Nanobody substitutions against a Streptomyces DUF2399 domain-containing protein

Target, the DUF2399 domain-containing protein: MDALASAGCVFAYHGDFDWPGIALANRVMQRYAAEPWRMSAVDYEYLATRAQLNGTPSIALIGPSSEAAWDKELAPTMDALGIALHEEAALDLLLEDLG

Starting nanobody, numbered sequentially along the chain: QVQLVESGGGLVQPGGSLRLSCAASGSISSIDGVGWYRQAPGKQRELVAHIDSGGSTDYADSVKGRFTISRDNAKNTVYLQMNSLKPEDTAVYYCNENGLKRIGGGYLIYGEISSWGQGTQVTVSS

Predicted structure:
């Protein structure tokens, strides 16, 4: 049993922007009552655009889609751009939030 | 609350190395994670390295490949090995517990950071 969830702590989660990642994020956010942490459609769009401007090779978004329980616009935005992002794509921003 | 005390800072030439220590007053095995942060004059404090209770590590891009965080549970100490130091690494370095955890390939954060210690000054200058 996860003692952190039982203590009533406030949690935030950031995961991969790919379909397995969205499905897992739904489960993690439900299990911990966690808030999305830079995981909105707007966040995804910014990160995807930044990766392209930096010349980072694109990772194709493949497989069956999954709806994001926290943002109804995220799945359609990911479908439209067709780009997957690993969780590390936002790491600089996540660390900045913790500073 | 476990108390953490930083040490090991100093003056070093560019390209040099230092090892910072973060000594805990209690068992570090009872806390989820420890982060090393730094704050240069006029800048916001930033997390540069993190290690969780399972040994998983994460680094800011600016230090990746040059800094290594590690923990020694027997000594209740977390270390930051800093190699290939640059003038931009000059800052006061702090350690503090944080609830950052890798889950399912993602990052989970919980709680709030406790009070900050005095830190340890690192100065990289020729």
């Amino acid at each position: 049993m996860d003692a952190l969830a039982s203590a009533g702590c406030v949690f935030a989660y950031h995961g991969d922007f790919d379909w397995p990642g969205i499905a897992l994020a739904n489960r993690v956010m439900q299990r911990y009552a966690a808030e999305p942490w830079r995981m909105s459609a707007v966040d995804y769009e910014y990160l995807a655009t930044r990766a392209q401007l930096n010349g980072t090779p694109s990772i194709a978004l493949i497989g069956p889609s999954s709806e994001a329980a926290w943002d109804k616009e995220l799945a359609p935005t990911m479908d439209a751009l067709g780009i997957a992002l690993h969780e590390e794509a936002a790491l600089d921003l996540l660390l900045e939030d913790l500073g | 609350q476990v108390q953490l005390v930083e040490s090991g800072g100093g003056l070093v030439q560019p390209g040099g190395s230092l090892r910072l220590s973060c000594a805990a007053s209690g068992s570090i095995s009872s806390i989820d994670g420890v982060g090393w942060y730094r704050q240069a004059p006029g800048k916001q404090r930033e997390l540069v390295a993190h290690i969780d209770s399972g040994g998983s590590t994460d680094y800011a891009d600016s230090v990746k490949g040059r800094f290594t965080i590690s923990r020694d549970n027997a000594k209740n100490t977390v270390y930051l090995q800093m190699n290939s130091l640059k003038p931009e690494d000059t800052a006061v370095y702090y350690c503090n517990e944080n609830g950052l955890k890798r889950i399912g390939g993602g990052y989970l954060i919980y709680g709030e950071i406790s009070s900050w210690g005095q830190g340890t000054q690192v100065t990289v200058s020729s």

Every structure and binding effect described here is predicted by computation, and none is measured.

1. What do D58Y in the binder's CDR2 and I109L in its CDR3 do to the starting design? Result: The mutant comes out ahead in the prediction and becomes the template, the running best on which further substitutions are made. Asp58 has no stable contact, whereas Tyr58 lies against the target's helical Leu91, Asp92 and Leu95, a largely oily surface that should suit a ring better than a negative charge. Leu109 keeps the backbone hydrogen bond to target Ala12 and the packing on Trp37 and Leu98. The tyrosine is the likelier contributor, but neither substitution is tested alone.

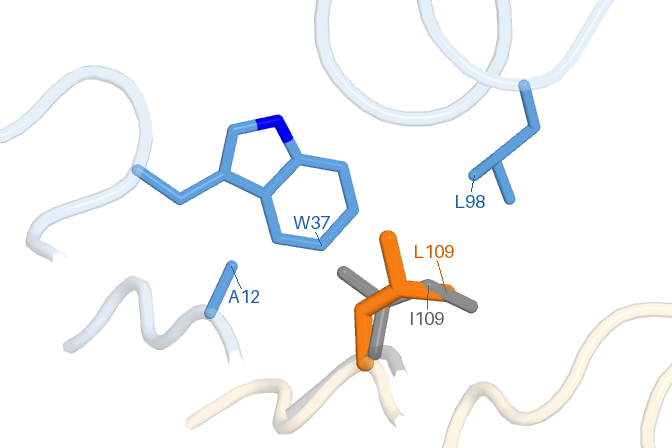
I109L beside target Ala12, Trp37 and Leu98, with the old side chain gray, the new one orange and target residues blue. Throughout, dashed lines are the polar contacts of just the one model drawn; only those that persist from model to model count as bonds in the text.

2. What follows from G33S in CDR1? Result: This mutant is superior by the score and takes over as the template. Neither glycine nor serine holds a contact here, but binder Leu47 and Asn96 gain hydrogen bonds to target Glu96 and Leu98, respectively. Serine may act indirectly, by restricting the binder's backbone.

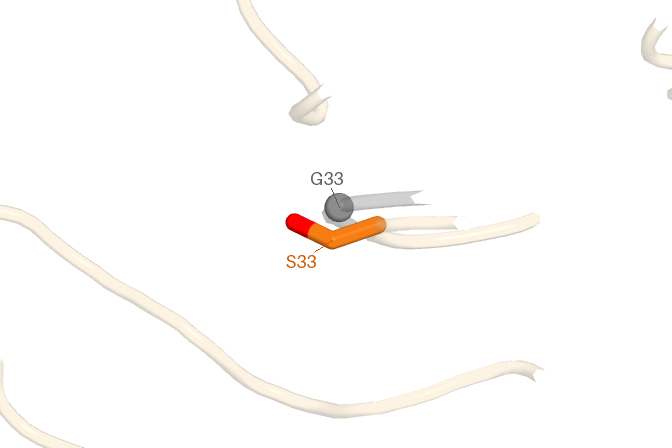
G33S, with no target residue close enough to draw.

3. How does CDR3 respond to G104V with L108W? Result: The model finds binding far less likely, and the template stays. In the template, the Gly104 backbone hydrogen-bonds to target Tyr13, and Leu108 nestles against target Phe11, Tyr13 and Tyr32. The mutant has no reliable docked structure. Valine could strain the loop, or tryptophan could crowd those aromatic rings.

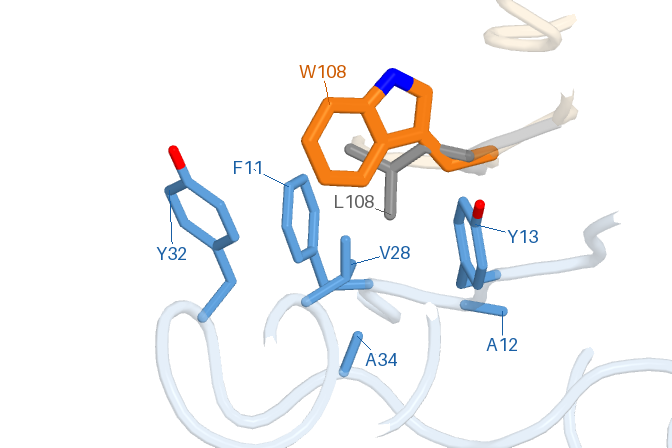
L108W with target Phe11, Tyr13, Val28 and Tyr32.

4. What happens when CDR3 receives L100I and Y107D? Result: The pair is predicted to destabilize the complex greatly and is dropped. Leu100 normally rests on target Trp37 and Leu98, while Tyr107 bonds to the His14 backbone and covers Glu87, Leu91 and Leu94. The mutant cannot be placed with confidence. Aspartate may be repelled by Glu87, and isoleucine, which branches nearer the backbone, may fit poorly.

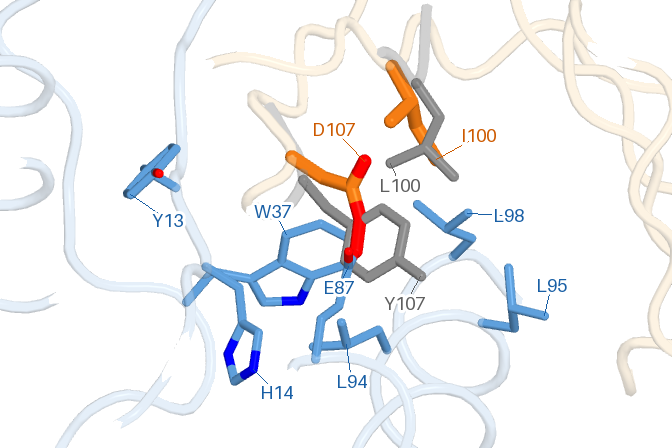
Y107D and L100I with target His14, Trp37, Glu87 and Leu98.

5. What about exchanging aromatic rings in CDR3, with Y107W and Y110F? Result: The mutant is about level in the prediction, so the template is kept. Trp107 reproduces the tyrosine's contacts and Phe110 still meets target Phe11, although binder Ile103 loses its hydrogen bond to target Tyr13. Neither tyrosine hydroxyl appears essential.

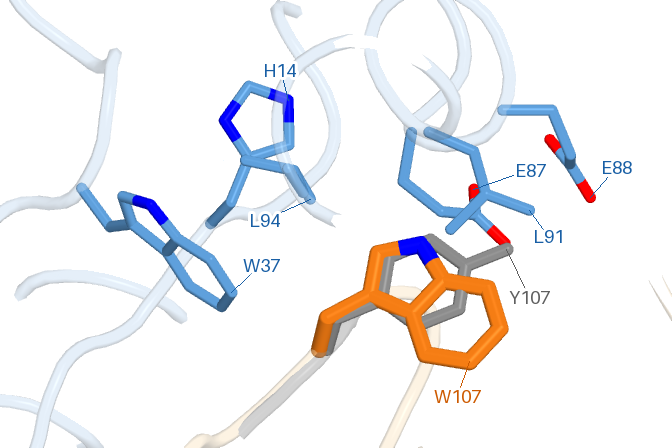
Y107W with target His14, Glu87, Leu91 and Leu94.

6. What is the effect of E112S in CDR3? Result: It is inferior by the score and is not retained. Glu112 has no lasting contact, and serine only grazes target Leu4. Elsewhere, binder Tyr37 and Asn96 lose their hydrogen bonds to the backbone of target Gly99 and Leu98, which suggests an indirect cost at the end of the target chain.

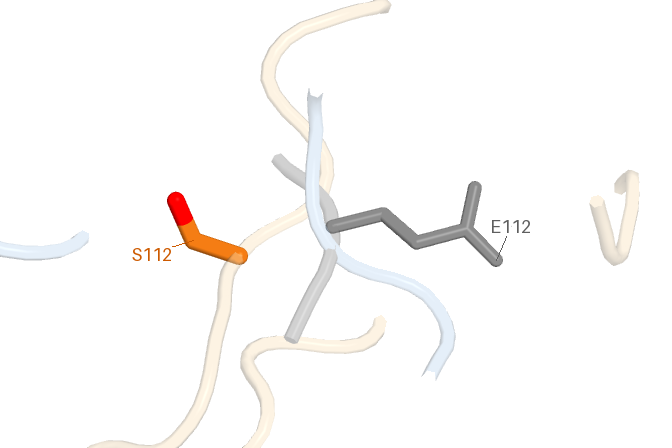
E112S, with the old binder laid onto the new pose and no target residue near enough to draw.

7. How does I113P in CDR3 fare? Result: The mutant falls behind in the prediction, leaving the template in place. Neither residue engages the target steadily. Binder Leu109 gains packing on target Leu4, but framework Tyr37 and Leu47 lose hydrogen bonds to target Leu95, Glu96 and Gly99. Proline's rigid ring may shift how the nanobody sits.

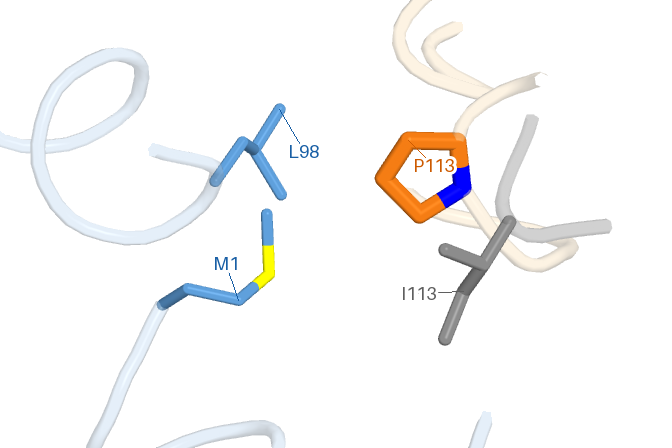
I113P near target Met1 and Leu98, with the old binder laid onto the new pose.

8. What do D32Y and V34T bring to CDR1? Result: By the model, the mutant is more likely to bind, and it becomes the template. Neither position holds a target contact before or after. CDR3 rearranges instead: Leu109 gains a backbone hydrogen bond to target Phe11, and Ile103 and Tyr110 reach target Met1 and Val10, while packing on Phe11 and the Ile103 bond to Tyr13 are lost. These mixed changes do not clearly explain the gain.

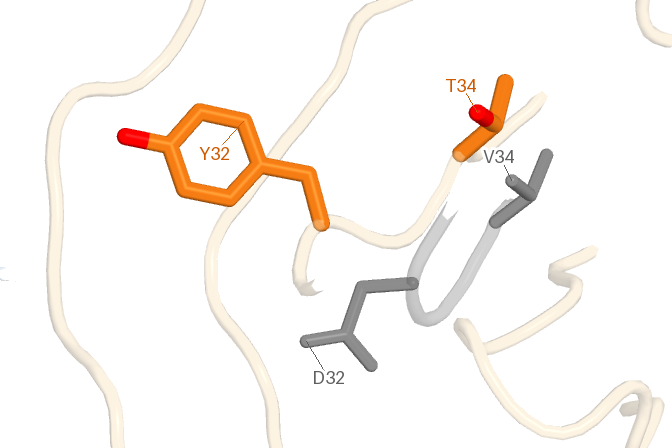
D32Y and V34T, with no target residue within drawing range.

9. What comes of G99E together with E112S in CDR3? Result: The pair is predicted to stabilize the complex and is carried forward as the template. Binder position 99 has no steady contact either way, and position 112 merely trades a brush with target Phe11 for one with Cys9. Binder Ile103 regains its bond to target Tyr13 and packs on Val28, and Leu108 meets target Tyr32, though some other packing is lost. Since E112S alone is unfavorable on an earlier template, the benefit may come from Glu99 or depend on the surrounding sequence.

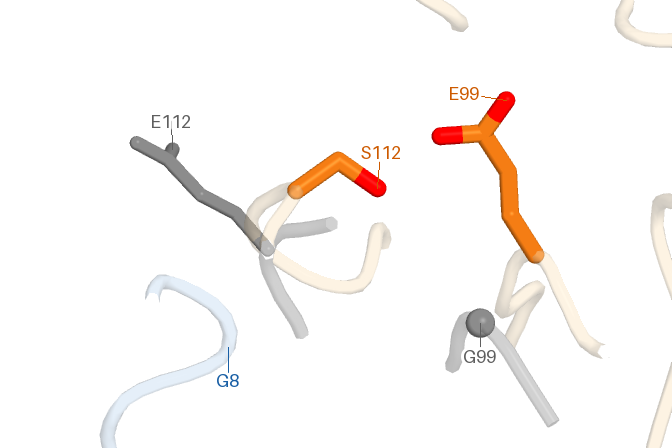
E112S and G99E, with target Gly8.

10. Where do I103P and I113Q in CDR3 leave the design? Result: The mutant is inferior by the score and is set aside. Pro103 loses both the backbone hydrogen bond to target Tyr13 and the packing on Val28. Gln113 gives up target Cys9 for a hydrogen bond to the Leu98 backbone. Proline lacks a backbone NH and has little reach, so it plausibly accounts for part of the decline.

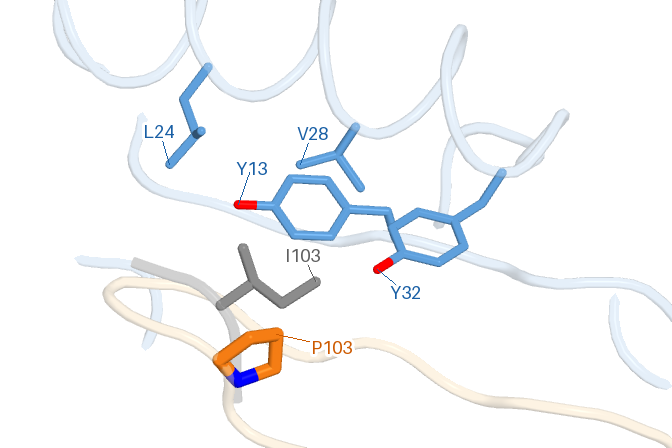
I103P with target Tyr13, Leu24, Val28 and Tyr32.

11. What happens with G111Y and I113G in CDR3? Result: Binding is less likely by the model, and the template stands. Gly111 only skims target Cys9, Val10 and Phe11, whereas Tyr111 forms a backbone hydrogen bond with Val10. Gly113 loses the isoleucine's contact with Cys9. That loss, or a more flexible loop, may outweigh the new bond.

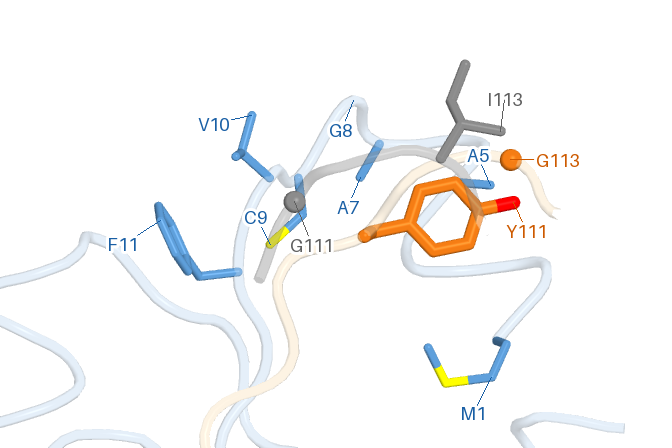
G111Y and I113G with target Cys9, Val10 and Phe11.

12. How do L100I and G106I act together in CDR3? Result: The mutant comes out far behind in the prediction and is discarded. Position 100 moves from target Trp37 to Leu98, and Ile106 presses on target Tyr13 and Leu24, which glycine at most brushes. Binder Arg102 gains a salt bridge to target Glu88, but Ile103 releases Tyr13 and Val28, and Leu108 leaves target Tyr32. The added bulk may displace its neighbors in the loop.

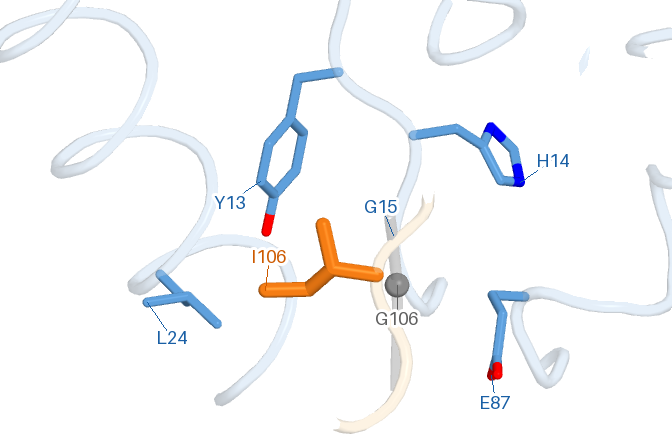
G106I with target Tyr13, His14, Leu24 and Glu87.

13. What about N98L with L100I in CDR3? Result: Strong destabilization is predicted, so the template is unchanged. In the template, binder Asn98 touches target Leu98 and Leu100 lies on target Trp37. The mutant yields no trustworthy arrangement. All the mutants containing L100I do much worse, which casts suspicion on it, although it always has a companion substitution.

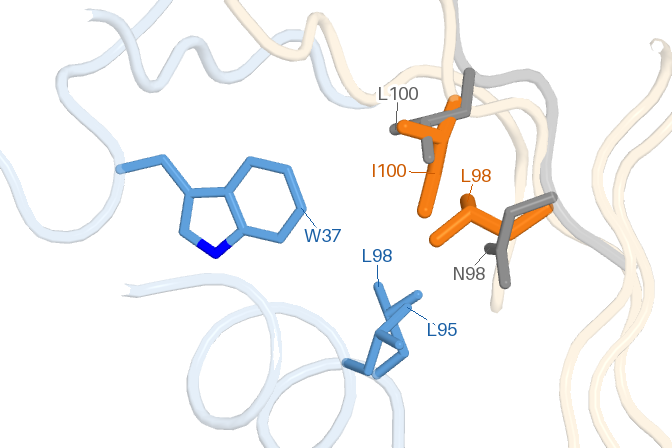
L100I and N98L with target Trp37, Leu95 and Leu98.

14. What follows from Y58R in CDR2 and G106N in CDR3? Result: This mutant is far inferior by the score and is not adopted. Arg58 keeps target Leu91 but loses Asp92 and Leu95. Asn106 hydrogen-bonds to target Tyr13, yet binder Ile103 and Leu108 lose the same contacts as with Ile106. Seeing this with both a polar and an oily side chain suggests that position 106 has little room to spare.

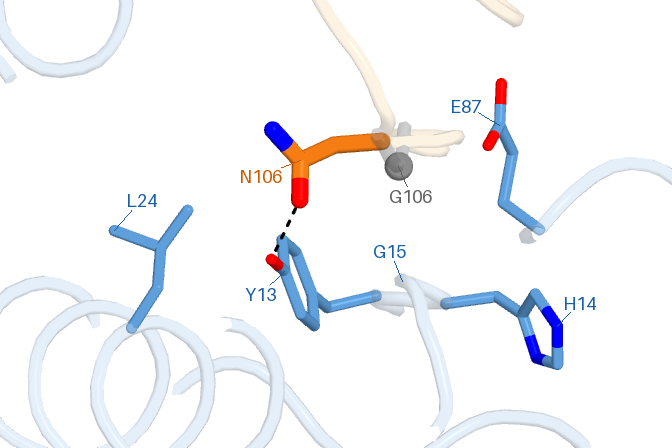
G106N with target Tyr13, His14, Leu24 and Glu87.

15. How does the binder respond to Y58I in CDR2 and Y107A in CDR3? Result: It is much less likely to bind, by the model, and the template remains. Tyr58 ordinarily covers target Leu91, Asp92 and Leu95, and Tyr107 pairs with the His14 backbone. No dependable complex emerges for the mutant. Smaller side chains may leave too much surface uncovered, but their separate effects are unknown.

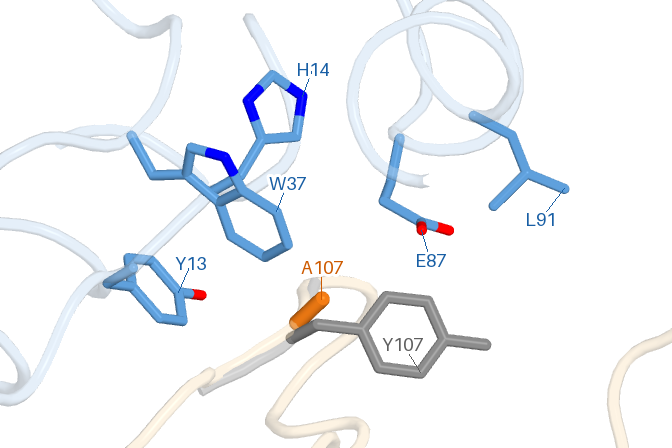
Y107A with target Tyr13, His14, Glu87 and Leu91.

16. What do Y107L and I113R do in CDR3? Result: The score is essentially unchanged, and the template is retained. Leu107 preserves the backbone bond to target His14 and packs against Glu87, while Arg113 loses touch with Cys9. Position 107 apparently does not require a ring, and the Cys9 contact seems dispensable in this pairing.

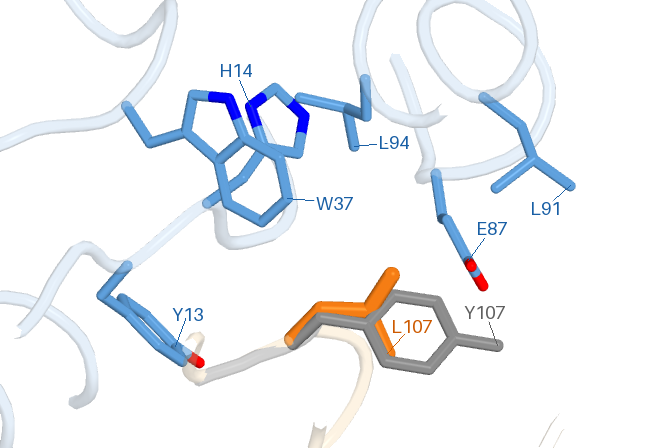
Y107L with target His14, Glu87, Leu91 and Leu94.

17. What is the effect of Y110P in CDR3? Result: The prediction puts it far behind the template, which stays. Proline still touches target Phe11, but binder Asn96 loses its hydrogen bond to target Leu98, and Ile103 leaves Val28. Because phenylalanine is tolerated here in mutant 5, the cost may come from losing the aromatic ring or from distorting the backbone beside Leu109, which pairs with the target's strand.

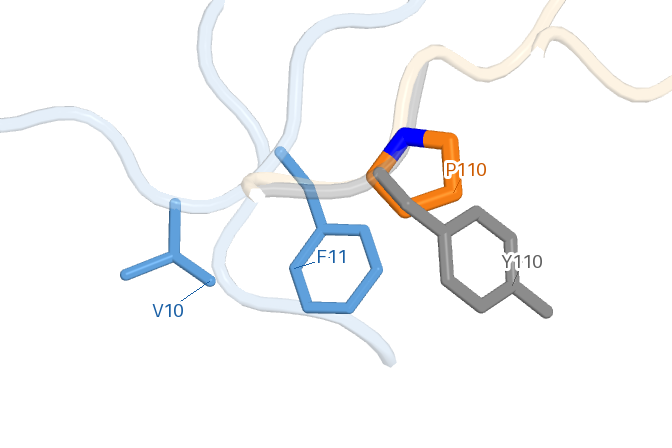
Y110P with target Val10 and Phe11.

18. What comes of Y58D in CDR2 with G105P in CDR3? Result: The pair is predicted to destabilize the complex severely and is rejected. It removes Tyr58 from the target helix and stiffens a glycine that lightly touches target Asp16 and Glu87. The model cannot settle on a binding position. Asp58 still allows docking in the starting design, so proline is suspected of adding to the damage.

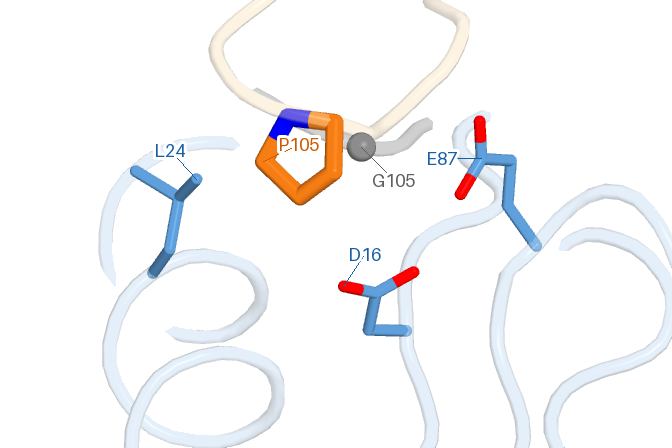
G105P with target Asp16, Leu24 and Glu87.

19. How does I103W in CDR3 fare? Result: The mutant is inferior by the score, and the template holds. Tryptophan keeps target Val28 and reaches Leu24, but the backbone bond to Tyr13 disappears, as does the contact between binder Leu108 and target Tyr32. The large ring may push the loop out of place, offsetting gains at binder Arg102 and Tyr107.

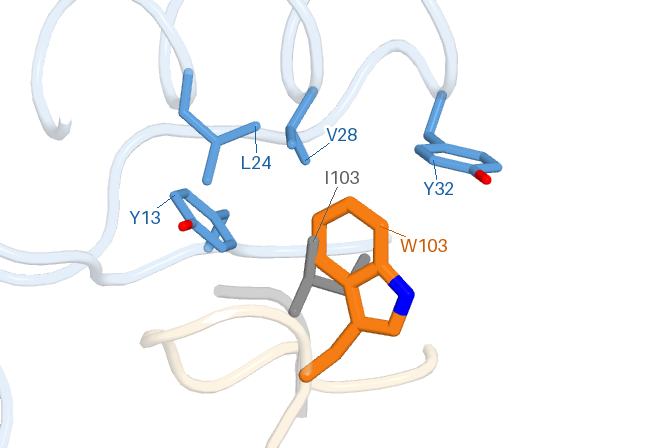
I103W with target Tyr13, Leu24, Val28 and Tyr32.

The best design overall is mutant 9, carrying D32Y, G33S, V34T, D58Y, G99E, I109L and E112S. It comes out far ahead of the start in the prediction, with a confidently modelled interface.

Final sequence: QVQLVESGGGLVQPGGSLRLSCAASGSISSIYSTGWYRQAPGKQRELVAHIDSGGSTYYADSVKGRFTISRDNAKNTVYLQMNSLKPEDTAVYYCNENELKRIGGGYLLYGSISSWGQGTQVTVSS

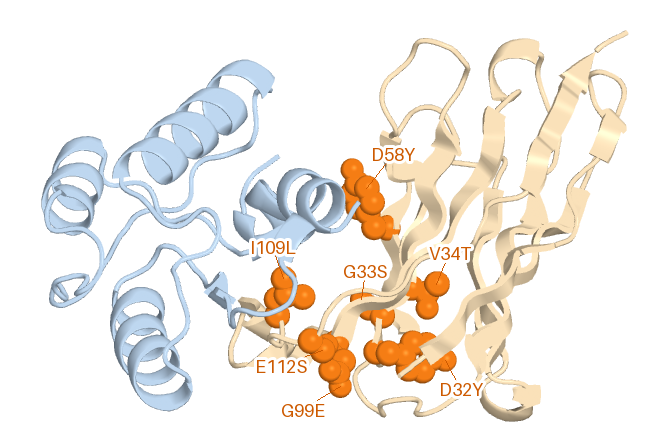
The whole final complex, with the target pale blue, the binder pale orange and side chains that differ from the start as orange spheres.

What does this target want from a binder? The predictions favor a CDR3 that follows the target's strand, with backbone hydrogen bonds from binder positions 103, 107 and 109 to Tyr13, His14 and Ala12. Medium-sized hydrophobic side chains suit the surrounding surface: Leu100 and Leu109 on target Trp37, Ile103 on Val28, and Leu108 on target Tyr13 and Tyr32. Position 107 accepts tyrosine, tryptophan or leucine, position 110 favors an aromatic ring against target Phe11, and Arg102 supplies a positive charge opposite target Glu87.

At the target's last helix, the predictions favor binder Tyr58 across Leu91, Asp92 and Leu95, with Leu47 and His50 also on Leu95. Binder Tyr37 and Asn96 provide hydrogen bonds to the target backbone there. The retained CDR1 substitutions appear to help without steady contacts of their own.

The predictions disfavor proline at binder positions 110 and 113, and tryptophan at 103. On less certain evidence from paired substitutions, they also argue against replacing the glycines at 104 to 106 or Tyr58, and against isoleucine at 100, proline at 103, aspartate or alanine at 107, and tryptophan at 108.